The target was a bacterial resolvase/invertase-type recombinase catalytic domain-containing protein.

Target sequence: MKKIGYIKASLKEEVEEQSESLIAAGCSKIYVEPVNNFNFQNKVKLAQVIEILKSKDTLAVTRLSILSSSVQTLLELMFTLEEKEIILEATKQQYISSNSYNLDELLFFLSEFIEDIRVEKQAAGIQKAKDECRRLGRPPKLSHKEVLKAIELKQNNTSQQVANRFGVGRSTLYRHIAKYKEAS

Starting sequence of the 70-residue minibinder: QMTERERRRLSFLEQLEAFARAAMEELREEMEEIDEEGEDDEEEREELEEMYEAFEEMLEAFQEMAKRFQ

Here is the predicted structure of the unmutated complex.
Amino acid sequence: MKKIGYIKASLKEEVEEQSESLIAAGCSKIYVEPVNNFNFQNKVKLAQVIEILKSKDTLAVTRLSILSSSVQTLLELMFTLEEKEIILEATKQQYISSNSYNLDELLFFLSEFIEDIRVEKQAAGIQKAKDECRRLGRPPKLSHKEVLKAIELKQNNTSQQVANRFGVGRSTLYRHIAKYKEAS
Amino acid sequence: QMTERERRRLSFLEQLEAFARAAMEELREEMEEIDEEGEDDEEEREELEEMYEAFEEMLEAFQEMAKRFQ
């Protein structure tokens, strides 16, 4: 049984910092995803590492956000690792997939994942401009007419598309719609 | 024609979905209390909205994955 570490450069953790954590966790070998200027979606090294791991081996990262940029893709990877009986460890989250966790704990690990991804996306100046648009979306509450229009638009649009049209977050949109339906 | 593994995964996703919905309902109630009291709690309100959005993102992922078994 072996433990293999996987590193991808991130704004939250330098490669050297990740390496130190993975060595301390007992990794016998550590692979580093090459830095691509543009194509984050092409994780060739991760795929190669998963192919060489055997049943009851461990794949170790410092944080789950190293593996994926979405909850859906992360869970799909976790299912694949489970099929291969590969243990997944996130050393700085104290997550080990062979442990028994209740559902609250699993949602907590996923909430940490989402936060880590949000921090990574906010780091660029372009992300600051995009986040400013979203922060401006926490403006005054939607008017009654705007709520009615939002309900109509949701029939043919995604919730994000509708929220963007009114300059609010999705949760604000849902809250206003929920209050309207409850008052009716 | 689902395998036993697929059935366990669907059940797991449904349980995660139910927990996420419960968390979202709690957050909605907290935001309503802040709104009703009329207090100047904009930072707390925004934190709750961000948490709600995180659970909403989780819920969408669970639902999308569960559709594959139907």

All structures and outcomes described here were computed, with each design judged at its predicted interface, and none was measured.

The first design carried two mutations in the binder's second helix, E to Q at position 49 and F to L at position 62. E49 had no steady contact with the target, whereas F62 lay against the target's L75, L107 and L110. The design ranked about level with the starting sequence, which remained the best design so far. The binder adopted a different pose, with Q49 free of the target and L62 only grazing L75. The rearrangement may have compensated for the missing ring.

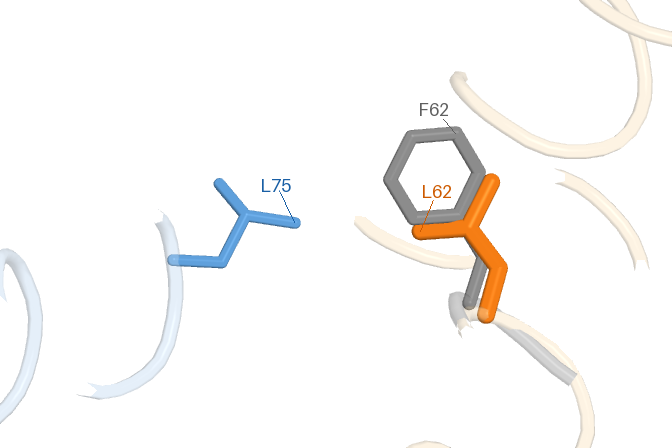
F to L at position 62 near target L75, with the old binder laid onto the new pose; in the close-ups the old side chain is gray, the new one orange and target residues blue. Throughout, dashed lines are the polar contacts of just the one model drawn; the discussion ignores those that don't recur across predictions.

The second design changed L to M at position 16 and Y to F at position 52. L16, in the first helix, rested on target L103 and L107, and Y52 had no lasting contact. The ranking hardly moved, and neither mutation was kept. M16 retained both leucines and added L106, but the pose shifted and binder E64 left target Q72. Flexible methionine appeared to be an adequate substitute on this nonpolar surface. F52 stayed clear of the target.

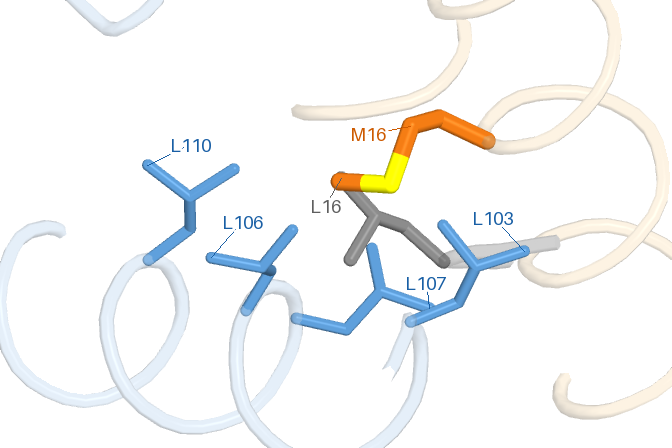
L to M at position 16, with target L103, L106, L107 and L110.

The same leucine, with its contacts to L103 and L107, was next changed from L to I at position 16, alongside E to Q at position 60, which lay off the interface. This design ranked far lower than the start. In a different pose, I16 met target L110 in place of its former partners, and Q60 made no steady contact. Isoleucine branches next to the backbone, so it may have fitted poorly where leucine and methionine could both settle, although the mutation was not tested alone.

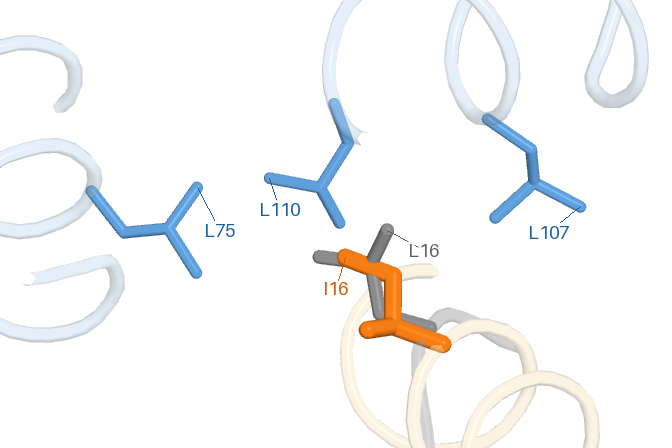
L to I at position 16, with target L75, L107 and L110 and the old binder laid onto the new pose.

R to F at position 9 was then combined with Q to V at position 15. R9 had packed against target F79 and E83, hydrogen-bonded to the F79 backbone and formed salt bridges with E82 and E83, while Q15 touched L103. The result was a far lower rank, and the binder could not be placed with confidence. Phenylalanine offers neither a charge nor a side-chain hydrogen bond to this acidic patch, a plausible cost, but V15 may have shared the blame.

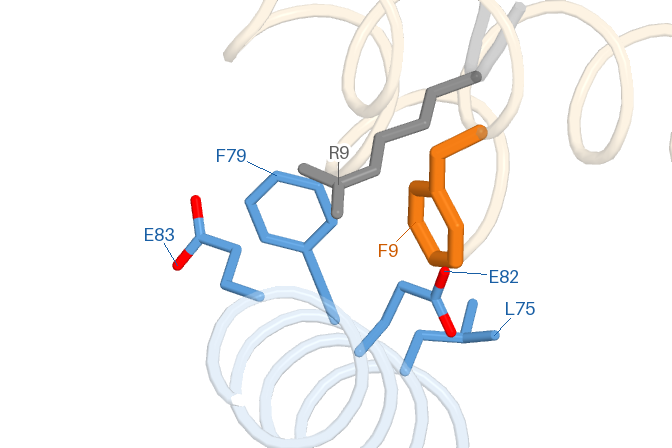
R to F at position 9, with target L75, F79, E82 and E83.

Another design introduced F to Y at position 12 and E to G at position 56. F12 sat among target F79, L103 and L106, and E56 had no stable partner on the target. It ranked lower than the start. The pose shifted, leaving Y12 with only L106 and G56 still out of contact. A hydroxyl may have been unwelcome in so hydrophobic a site, and glycine may also have weakened the second helix.

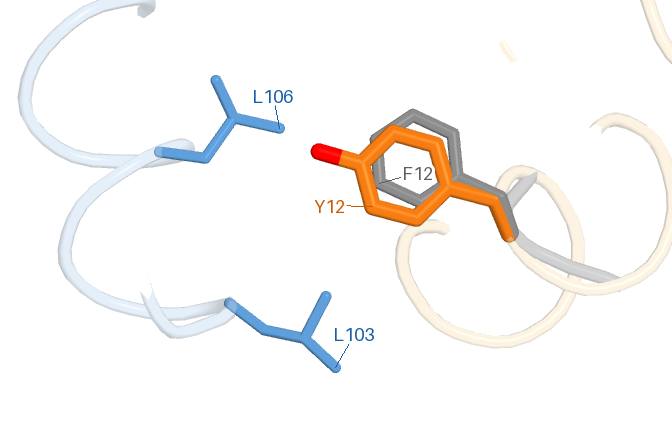
F to Y at position 12, with target L103 and L106 and the old binder laid onto the new pose.

The mutations E to A at position 49, Y to F at position 52 and E to F at position 56 all replaced residues without steady target contacts. The design ranked much as the start did and was not adopted. Despite a shift in pose, none of the new side chains engaged the target, suggesting that added hydrophobicity achieved little at these positions.

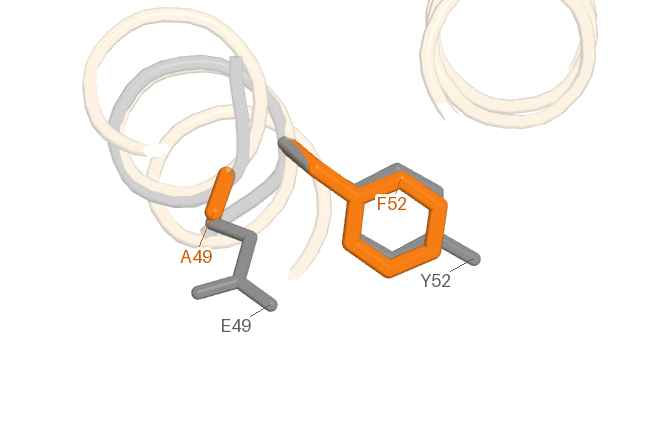
E to A at position 49 and Y to F at position 52, with the old binder laid onto the new pose and no target residue near enough to draw.

The following design combined L to Q at position 13, E to K at position 60 and F to Y at position 62. L13 had leaned on target F79, F62 had covered L75, L107 and L110, and E60 had been uninvolved. It fell far below the start in rank, and no reliable pose emerged. Q13 and Y62 both brought polar groups to hydrophobic contacts, which could explain the loss, though their effects and that of the charge reversal could not be separated.

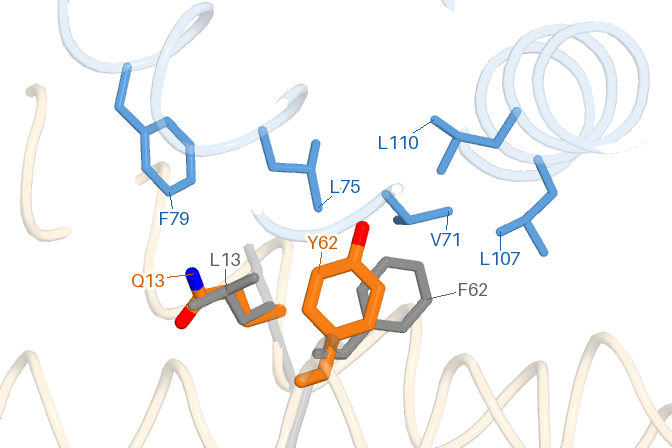
F to Y at position 62 and L to Q at position 13, with target V71, L75, F79, L107 and L110 and the variant laid onto the earlier pose.

E to K at position 49 was paired with E to D at position 57. Of the original residues, only E57 touched the target, at I114. This pair ranked lower than the start. Neither new residue held a contact, the shorter aspartate presumably falling short of I114. As the pose shifted, binder E30 and E47 gained salt bridges to target R175 and K179, but F55 lost L107, E64 lost Q72 and M65 lost E76. The peripheral charge pairs apparently did not make up for the lost packing.

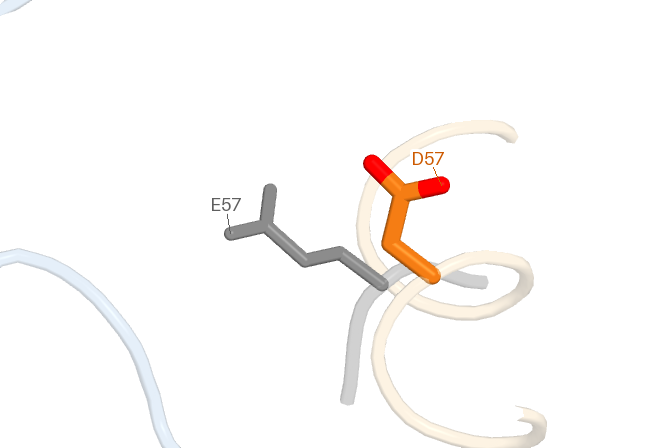
E to D at position 57, with the old binder laid onto the new pose and no target residue within drawing range.

The next mutations were E to Q at position 32, E to A at position 57 and R to Y at position 68. E32 was free of the target, E57 lay on I114, and R68 formed a salt bridge with E76. The design ranked far lower than the start. Its pose shifted, and none of the replacements made steady contact. Shortening residue 57 again coincided with losing I114, and removing the positive charge opposite E76 probably added to the cost.

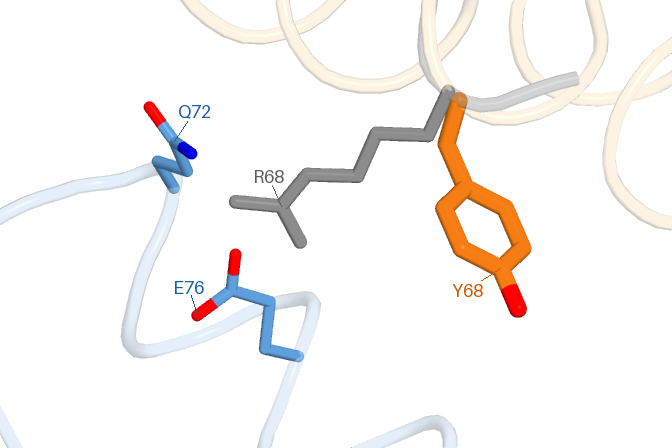
R to Y at position 68, with target Q72 and E76.

Q to F at position 15 and F to Y at position 62 altered the binder's contact with target L103 and its cover of L75, L107 and L110, respectively. A far lower rank followed, and the complex had no trustworthy pose. The recurrence with Y62 suggested that its hydroxyl was poorly accommodated among the leucines. Position 15, however, had also been mutated in an earlier design that lacked a reliable pose, so either change could have been responsible.

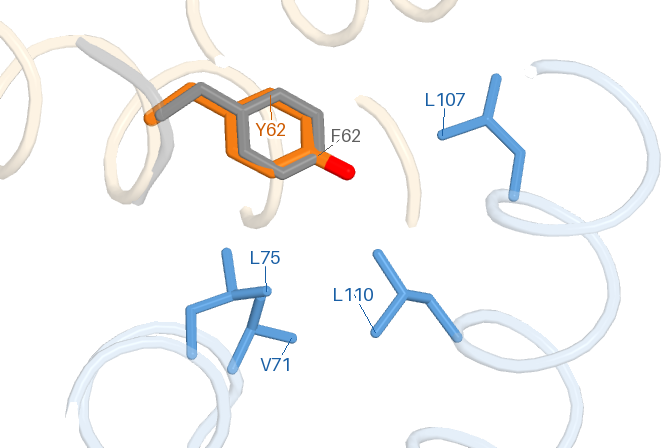
F to Y at position 62, with target V71, L75, L107 and L110 and the variant laid onto the earlier pose.

A further design carried E to A at position 46, E to D at position 53 and M to I at position 58. Neither glutamate had a steady contact, while M58 stretched across target L110, S111 and I114. The combination ranked lower than the start. I58 kept L110 and I114 but lost S111, D53 brushed R118, and A46 remained uninvolved. In the shifted pose, binder A20 gained L107, while Q15 lost L103 and F55 lost L107. The shorter, branched isoleucine may have filled methionine's space less well.

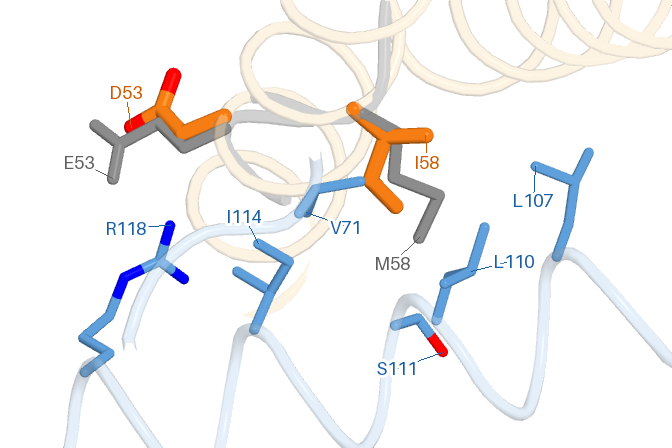
M to I at position 58 and E to D at position 53, with target L107, L110, S111, I114 and R118 and the old binder laid onto the new pose.

E to R at position 50 was tested with A to N at position 54. E50 had only skimmed target R118, and A54 had rested on I114. This design ranked higher and became the best design so far, so both mutations were carried forward. R50 packed against target E115 and formed a salt bridge with it, despite lying near the like charge of R118. N54 kept I114 and hydrogen-bonded to S111, E115 and R118. Elsewhere, binder M58 gained L107 and E64 lost Q72. Together the mutations seemed to supply partners for a polar patch that had gone largely unused.

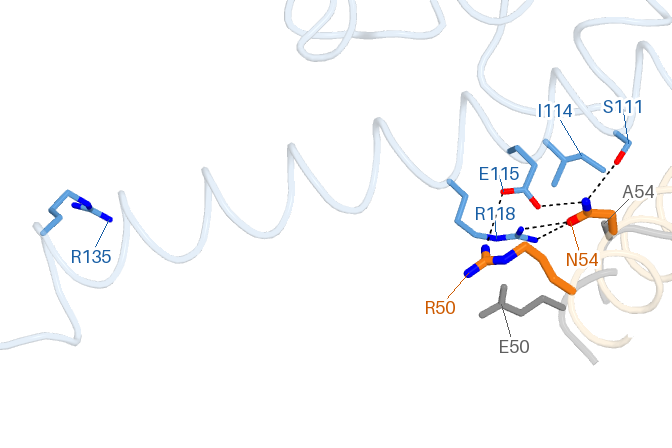
A to N at position 54 and E to R at position 50, with target S111, I114, E115, R118 and R135.

On this new background, R to N at position 9 was combined with M to I at position 58. R9 held target F79 and E83 through packing, a hydrogen bond and a salt bridge, and M58 touched L107, L110, S111 and I114. The design ranked lower than the best design so far. N9 retained only the packing on F79, and I58 again lost S111. Binder A20 gained L107 as F62 lost it, and R50 moved away from R118. Lost polar bonding at position 9 and a poorer fit at 58 were both plausible causes.

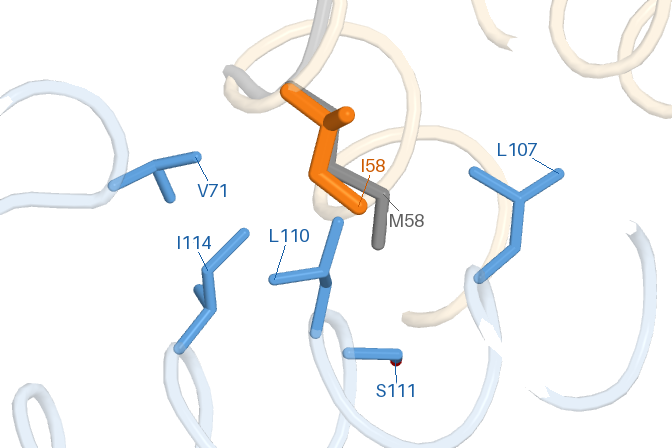
M to I at position 58, with target V71, L107, L110, S111 and I114.

The subsequent design changed F to M at position 19 and F to Y at position 62. F19 lay over target L103, D104 and L107, and F62 over L75, L107 and L110. It ranked far lower than the best design so far. M19 kept only L103, Y62 lost L107, and R50 no longer packed on E115 or lay near R118. Both mutations thus withdrew from L107, a likely source of the decline. Every design containing Y62 had ranked far lower, although always with other mutations present.

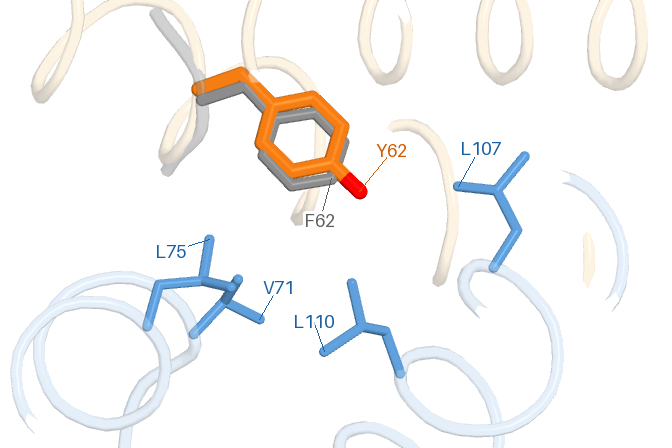
F to Y at position 62, with target V71, L75, L107 and L110 and the old binder laid onto the new pose.

R to H at position 9 and R to K at position 50 replaced the arginines that formed salt bridges with target E83 and E115, respectively, R9 also binding against F79. The rank was essentially unchanged, and the arginines were retained. H9 packed on F79 and hydrogen-bonded to E82, while K50 packed on E115 without a salt bridge or a close approach to R118. These bridges therefore seemed dispensable when other contacts remained. Histidine's bond to the acidic patch may have distinguished it from asparagine and phenylalanine.

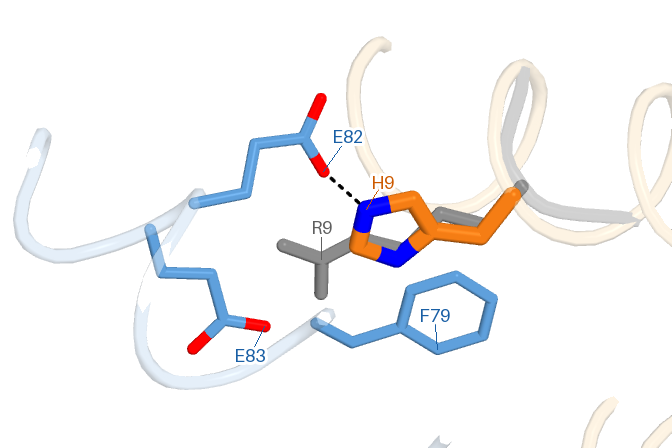
R to H at position 9, with target F79, E82 and E83 and the old binder laid onto the new pose.

Another design brought together F to A at position 19, A to I at position 23 and E to D at position 47. F19 covered target L103, D104 and L107, whereas A23 and E47 had no steady contacts. It ranked higher and, with all three mutations, became the best design so far. The pose shifted: A19 kept L103, and I23, a helical turn along, took over D104 and L107 and also reached F108. Binder A20 gained L107, F55 gained F108, and N54 packed on S111 but lost its hydrogen bond to E115. D47 remained out of contact. Moving the bulk along the helix probably extended the hydrophobic interface, whereas M19 had given up contacts with nothing to replace them.

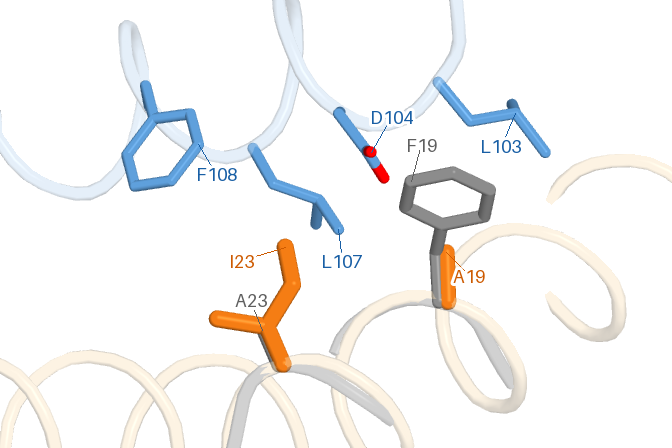
F to A at position 19 and A to I at position 23, with target L103, D104, L107 and F108 and the old binder laid onto the new pose.

That sequence then received D to W at position 35, M to T at position 58 and M to W at position 65. D35 had no regular contact, M58 spanned target L107, L110, S111 and I114, and M65 lay on Q72, L75 and F79. The design ranked far lower than its parent. In a shifted pose, T58 barely reached L107, L110 and I114, and W65 exchanged Q72 for E76. W35 met target K179, and binder L16 regained L103. As with isoleucine, a shorter branched residue at 58 probably underfilled the site, although the bulky tryptophans may also have contributed.

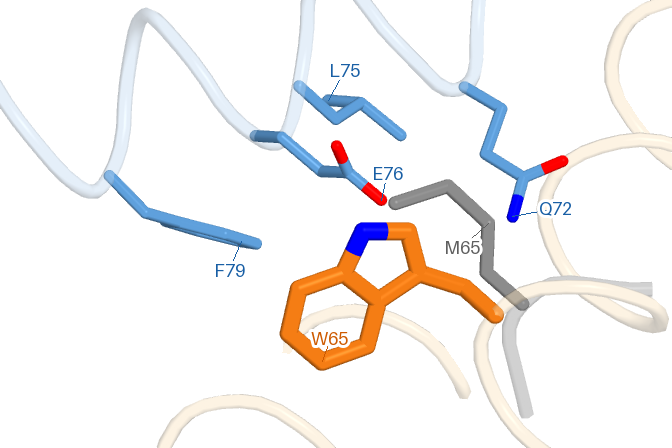
M to W at position 65, with target Q72, L75, E76 and F79.

E to N at position 49 was made together with N to H at position 54. E49 was off the interface, while N54 hydrogen-bonded to target S111 and R118 and packed on S111 and I114. The design ranked about equal to the best design so far and did not replace it. H54 hydrogen-bonded to S111, including its backbone, and to E115, packing against both and against I114. N49 made no steady contact. The loss of the bond to R118 and of the salt bridge from binder R50 to E115 may have offset those gains.

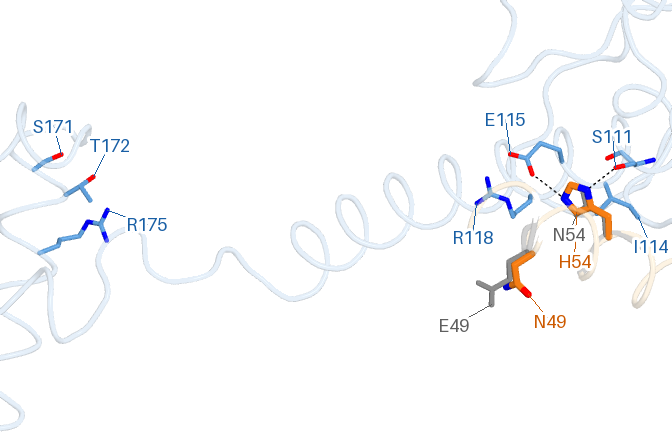
N to H at position 54 and E to N at position 49, with target S111, I114, E115, R118, S171, T172 and R175.

The best design overall therefore carried F to A at position 19, A to I at position 23, E to D at position 47, E to R at position 50 and A to N at position 54. It ranked higher than the start, and its interface was predicted with confidence.

Final sequence: QMTERERRRLSFLEQLEAAARAIMEELREEMEEIDEEGEDDEEEREDLERMYENFEEMLEAFQEMAKRFQ

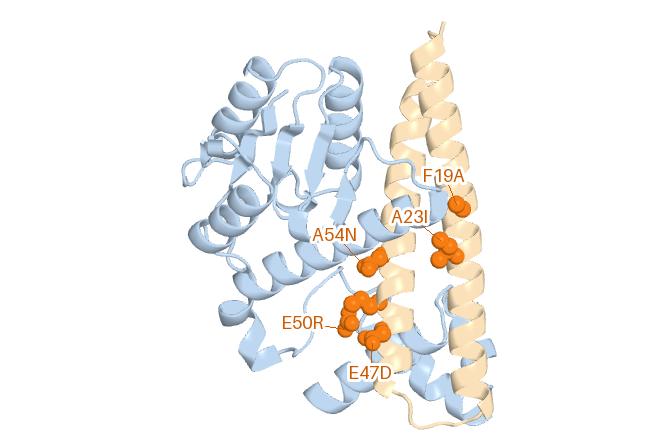
The final complex, with the target in pale blue, the binder in pale orange and side chains that differ from the start as orange spheres.

Taken together, the predictions favored a binder that covered the target's hydrophobic surface at L75, F79, L103, L106, L107, F108, L110 and I114 with well-fitted nonpolar side chains. These were phenylalanine at binder positions 12, 55 and 62, leucine or methionine at 16, methionine at 58 and 65, and a small residue at 19 paired with isoleucine at 23. Leucine at 62 was tolerated, but in a different pose. Around this core, the predictions favored polar partners: arginine or histidine at 9 for target E82 and E83, arginine or lysine at 50 for E115, asparagine or histidine at 54 for S111 and its neighbors, and arginine at 68 for E76. They also favored keeping Q15 against L103 and the full length of E57 against I114.

Because mutations were always made in groups, the features to avoid were inferred from the designs that shared them. The predictions disfavored tyrosine at 12 or 62, branching next to the backbone at 16 or 58, shorter residues at 57, and removal of F19 without another residue to cover L107. Substitutions at the noncontacting positions 49, 52 and 56 brought no predicted gain.